# A minibinder on an IS200-like transposase domain, worked round by round

The target is a Transposase IS200-like domain-containing protein from Archaea, shown here as a single chain that may be one domain of the full protein. Enzymes of this family cut and rejoin DNA to move insertion sequences.

Target sequence: MNMISGSNEQIVCGRLVRHAHCVGGSNFHLQFTPAYRKKVFLESKVRAVCKRQIVMKAEKLGLAVFAIEFAPNHMHVFVGNCRKYDVPEIVHDLKGSSSFIVRKECSRELSKYLWGDKFWSAGYFYEGIGNVTSSAIKFYIERQQGKHWTEQEFAALKHMEDPRQKTLDDFN

The starting design is a 64-residue minibinder with two strands and two helices.

Starting binder sequence: NRAFVLRSRKRTFGFGFDPDDPDDRERARAFRRLVRDLERRDASDDEIAEAFREFRRHQFDDRR

In the modelled complex, the binder's strand 2 lies along a target strand, with T12, G14 and G16 sharing backbone hydrogen bonds with the target's G128, Y126 and Y124. Strand 1 runs near the target's E9 to A20. Helix 2 covers the target's Q31, F125, E127 and Q144, chiefly through R56, F52, F55 and F60. Helix 1 lies closer to the edge, near the target's R37. Every structure and every outcome below is computed by a prediction model; no binding was measured. Each round is compared with the incumbent, the best design so far, and only a better design replaces it.

1. What happens when the acidic E39, on helix 1, becomes an aromatic residue through the substitution E39Y? Predicted binding is essentially unchanged, so the starting design remains the incumbent. E39 lies only loosely against the target's C13, G14 and R15, whereas Y39 rests on the target's M3. The pose shifts, and the binder's R7 loses its contact with the target's V17. One plausible reading is that a new nonpolar contact and a lost one roughly cancel.

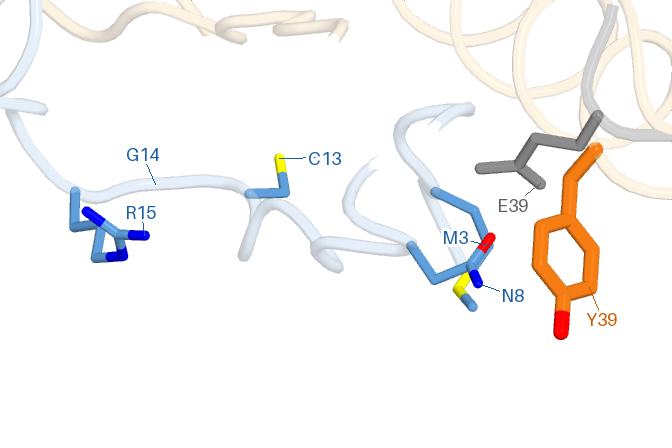
Close-up of E39Y, with the old side chain gray, the new one orange and the target's M3, N8, C13, G14 and R15 blue. Only one of the repeated predictions is pictured each time, with dashes for its possible hydrogen bonds; a bond that most other predictions lack is treated as absent in the text.

2. Can two nonpolar residues be trimmed at once, F17T on strand 2 plus L38V on helix 1? The pair is predicted to weaken binding, and the incumbent stays. F17 has a light contact with the target's G123, and L38 has no lasting one. Afterwards the model places neither new side chain with confidence. Threonine is smaller and more polar than phenylalanine, which may cost some nonpolar cover, but the two substitutions cannot be separated.

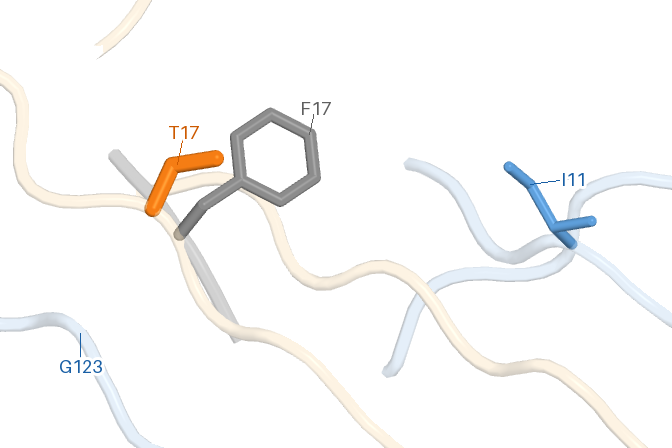
Close-up of F17T, with the target's I11 and G123.

3. What does a larger, aromatic side chain do in the middle of strand 1, where L6F is the only substitution? The modelled interface improves, and L6F is carried forward. L6 only grazes the target's C13, while F6 lies against the target's G14. Elsewhere, R56 gains a hydrogen bond to the backbone of Q144 and D61 meets H74, although R56 gives up its salt bridge with E127, and F15 and Q59 both leave F125. The added nonpolar surface of phenylalanine probably helps, and here the gain belongs to a single substitution.

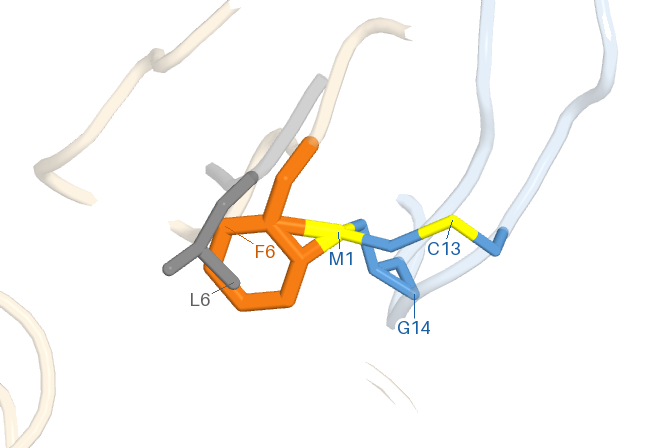
Close-up of L6F, with the target's M1, C13 and G14.

4. Strand 2 now takes T12N plus F15M: does it tolerate a more polar residue beside a flexible nonpolar one? The new design underperforms the incumbent in silico and is set aside. Locally, little seems amiss. N12 keeps the backbone hydrogen bond with the target's G128 and adds one to Y126, while M15 settles on F125, and R56 regains its salt bridge with E127. But the pose shifts, and strand 1 loses R2's salt bridge with E9, A3's backbone bond with E9 and F4's contact with I11. Those losses may outweigh the local gains.

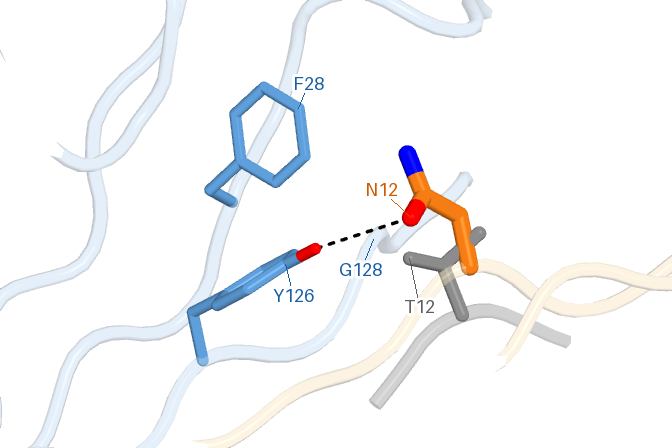
Close-up of T12N, with the target's F28, Y126 and G128.

5. How do G14E, on strand 2, and R56H, on helix 2, fare together? Very poorly: the model predicts a large loss, and the incumbent stays. R56 spans the target's H29, Q31, F125 and Q144, with hydrogen bonds to Q31 and to the backbone of Q144. G14 shares a backbone hydrogen bond with Y126. Neither replacement is placed with confidence. Histidine is shorter than arginine and usually uncharged, so it may be unable to span the same group, though the glutamate could equally be to blame.

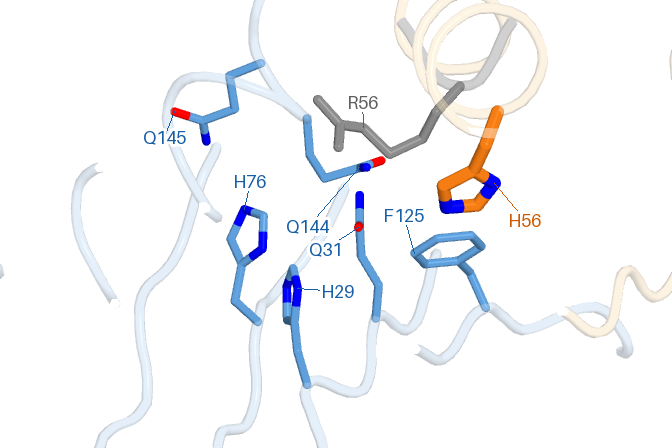
Close-up of R56H, with the target's H29, Q31, H76, F125, Q144 and Q145.

6. What if three basic positions change together, R2E on strand 1 with R9H and R64E in loops? Predicted binding is reduced, and nothing is carried forward. R2 forms a salt bridge with the target's E9; E2 cannot, and merely lies near G6, S7 and N8. H9 and E64 find only faint contacts, with R15 and K39. D24 also loses its hydrogen bond to the backbone of G123. Placing a negative charge near E9 is a likely part of the problem, though not an isolated one.

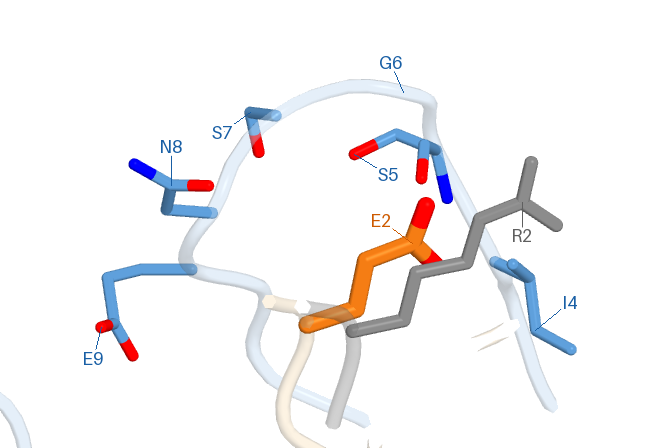
Close-up of R2E, with the target's I4, S5, G6, S7, N8 and E9.

7. Do three conservative changes, F4L on strand 1, F13Y on strand 2 and D61E in a loop, add up to anything? Predicted binding comes out about level, so the incumbent is kept. L4 loses F4's contact with the target's I11. Y13 stays on E127 but leaves F125. E61 trades D61's hydrogen bond with Q31 for one with H148, and still touches H74. R56 swaps a hydrogen bond to the backbone of Q144 for one with Y140. Contacts lost and gained look broadly balanced.

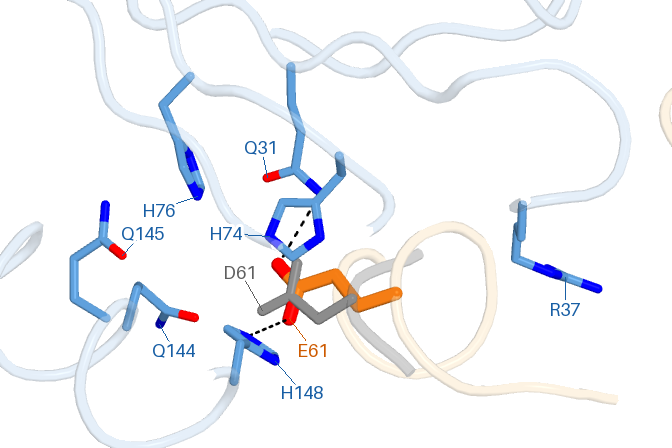
Close-up of D61E, with the target's Q31, R37, H74, H76, Q144, Q145 and H148.

8. Could strand 1 accept a small polar residue while helix 2 accepts a nonpolar one, as in F6S plus R56L? The modelled interface deteriorates sharply, and the incumbent stands. F6 covers the target's G14, and R56 reaches H29, Q31, F125 and Q144; the model places neither S6 nor L56 with confidence. Leucine has no charge and cannot form arginine's side-chain hydrogen bonds, which may matter beside Q31 and Q144. Losing F6 could contribute too.

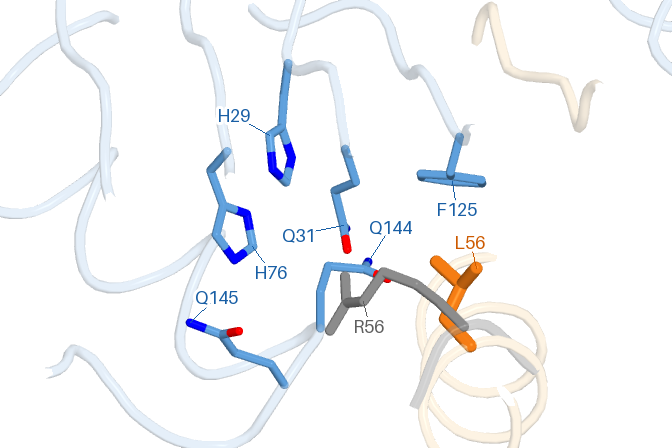
Close-up of R56L, with the target's H29, Q31, H76, F125, Q144 and Q145.

9. What becomes of the two strands under A3S, F4L and G16V? This set outperforms the incumbent in silico, and all three are carried forward. V16 keeps G16's backbone hydrogen bond with the target's Y124 and also rests its side chain on that residue. S3 retains only a slight contact with E9, and L4 gives up I11. R56 regains its salt bridge with E127 but loses its hydrogen bonds to Q31 and Q144. The nonpolar side chain that valine adds is a reasonable explanation, but the credit belongs to the set.

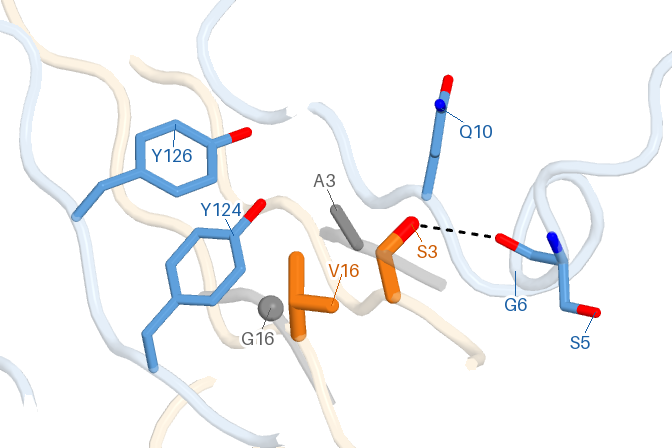
Close-up of A3S and G16V, with the target's S5, G6, Q10, Y124 and Y126.

10. With L4 now in place, what do L4D, on strand 1, and F15L, on strand 2, do? They are predicted to weaken binding, and the incumbent is retained. Position 4 has no lasting target contact before or after. L15 moves from the target's Y124 to F125. As the pose shifts, D18 gains a salt bridge with K118, but R56 loses its own with E127 and F60 leaves F125. The lost charge pairing at R56 may weigh most, and the contacts do not show which substitution brings it about.

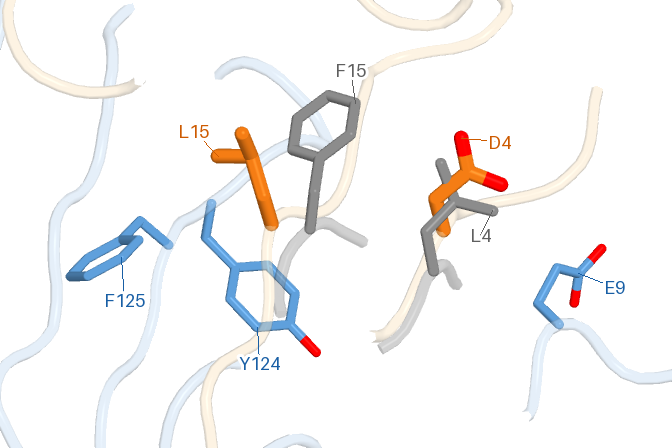
Close-up of F15L and L4D, with the target's E9, Y124 and F125.

11. Does the design withstand R7G on strand 1 with D24K and E39M on helix 1? The model predicts a large loss, and the incumbent stays. None of the three new residues holds a lasting target contact, and the old ones had little: R7 grazes C13, and D24 grazes S121 and G123. The damage appears elsewhere as the pose shifts, with R2 losing E9, R56 losing E127 and F60 losing F125. Glycine's flexibility might unsettle strand 1, but no substitution is isolated here.

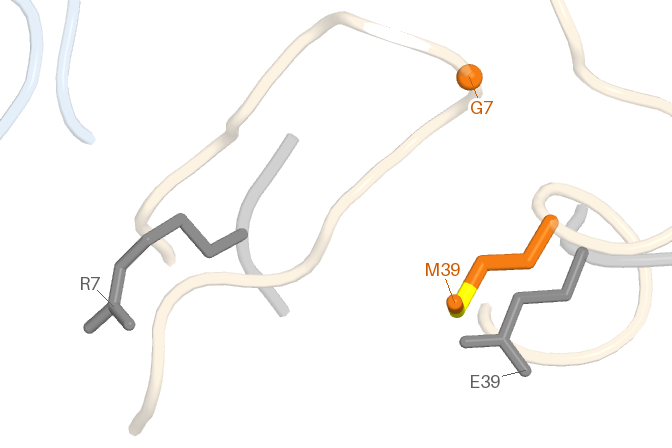
Close-up of R7G and E39M, with the old binder laid onto the new pose and no target residue close enough to be drawn.

12. What if F31, on helix 1, loses its ring through F31I alone? Predicted binding is reduced, and F31 is kept. The local picture would suggest otherwise, since I31 sits more firmly on the target's F125 than F31 does. Meanwhile F60 leaves both Q31 and F125, and R2 loses its salt bridge with E9. New polar contacts from D21 to K118 and D24 to S121 do not make up the difference. The loss of F60's nonpolar contact is a plausible cause.

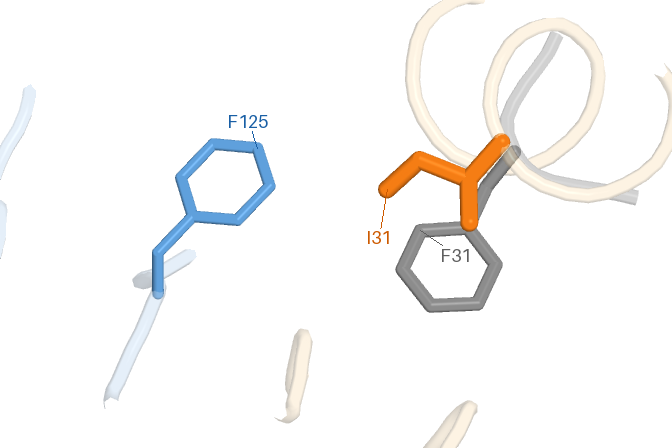
Close-up of F31I, with the target's F125.

13. How does the binder respond to L4H on strand 1 plus G14F on strand 2? Predicted binding falls steeply, and neither is carried forward. Both newcomers do make contacts: H4 touches the target's G6 and hydrogen-bonds to its backbone, while F14 keeps the backbone bond with Y126 and lies against it. Yet the pose shifts, T12 loses its backbone bond with G128, and R2 loses E9. A bulky side chain in glycine's place may disturb the strand pairing, although L4H could share the blame.

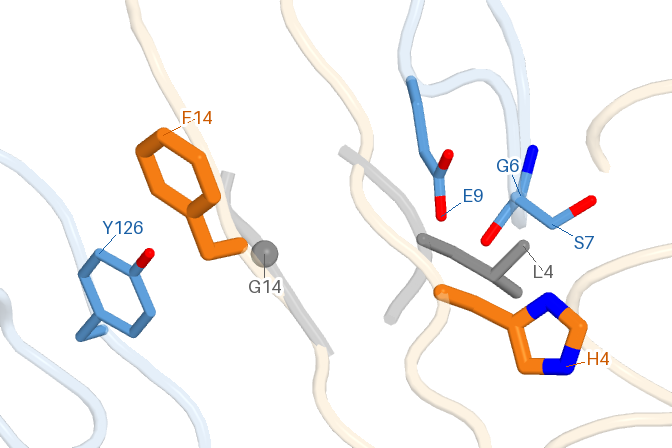
Close-up of G14F and L4H, with the target's G6, S7, E9 and Y126.

14. What do F13Y, on strand 2, and R27D, on helix 1, do as a pair? The result is a predicted gain, and both join the incumbent. R27 sits beside the target's R37, positive against positive; D27 forms a salt bridge with it instead. Y13 keeps F13's contact with E127 and adds F125, while F60 leaves F125. Replacing a like charge with an opposite one is the simplest explanation, though F13Y comes along with it.

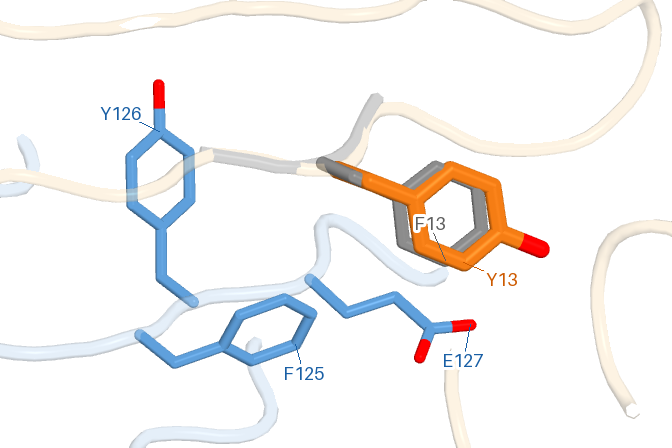
Close-up of F13Y, with the target's F125, Y126 and E127.

15. Would a nonpolar residue serve strand 1 better at position 7, through R7I alone? It is predicted to weaken binding, so R7 stays. R7 lies against the target's V12, and I7 moves to V17, seemingly a fair exchange for a nonpolar side chain. The only other recorded loss is F60's contact with N73. These contacts do not really explain the result.

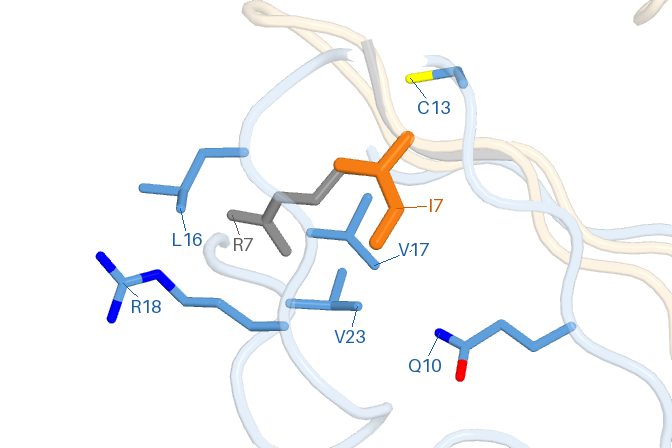
Close-up of R7I, with the old binder laid onto the new pose and the target's Q10, C13, L16, V17, R18 and V23.

16. Finally, what do N1L and D61E, both in loops, do alongside F15L on strand 2? The modelled interface improves, and all three are carried forward. L1 settles on the target's A122, which N1 only skims. L15 exchanges Y124 for F125, and position 61 has no lasting contact either way. D24 gains a salt bridge with R37. Leucine's nonpolar side chain suits an alanine neighbor, which may help, but the gain belongs to the trio.

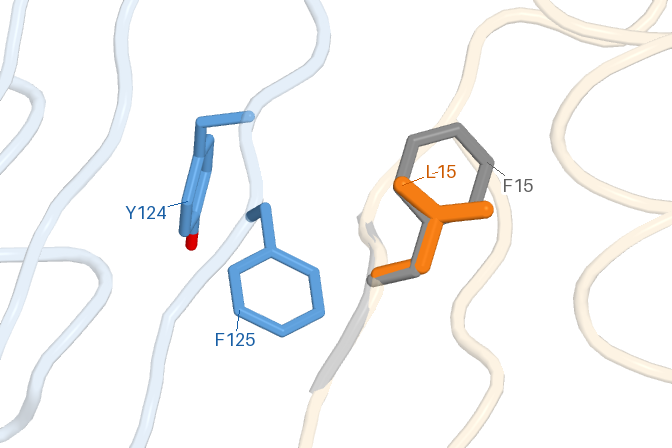
Close-up of F15L, with the target's Y124 and F125.

The last incumbent is the best design overall, and it is predicted to be far better than the start. It carries N1L, A3S, F4L, L6F, F13Y, F15L, G16V, R27D and D61E.

Final binder sequence: LRSLVFRSRKRTYGLVFDPDDPDDREDARAFRRLVRDLERRDASDDEIAEAFREFRRHQFEDRR

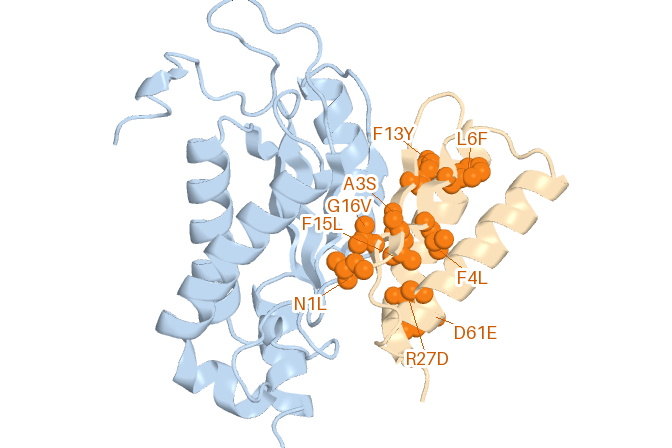
The whole final complex, with the target pale blue, the binder pale orange and the side chains that differ from the start shown as orange spheres.

What does this target want from a binder? The predictions favor a strand that pairs with the target's Y124 to G128, with T12, G14 and V16 holding the backbone bonds. Position 14 is best left as glycine: glutamate and phenylalanine both appear in steep losses, though never alone. Position 16 accepts valine, which reaches Y124. Position 15 wants a nonpolar residue for F125, but leucine fares well in one combination and poorly in another, so its partners matter.

On helix 2, the predictions favor a long, charged arginine at 56, among H29, Q31, F125, E127 and Q144. Histidine and leucine there both coincide with large losses, again in company. F52, F55 and F60 supply nonpolar cover around F125, and F31 on helix 1 is better kept than changed to isoleucine.

Near the target's R37, acidic residues such as D24 and D27 look preferable to basic ones. On strand 1, phenylalanine at position 6 helps when tested alone, and R7 is better kept than changed to isoleucine. The main things to avoid are bulk at position 14, the loss of R56 and positive charge facing R37. A new local contact is also no guarantee of a gain, because a shift in pose can cost more elsewhere.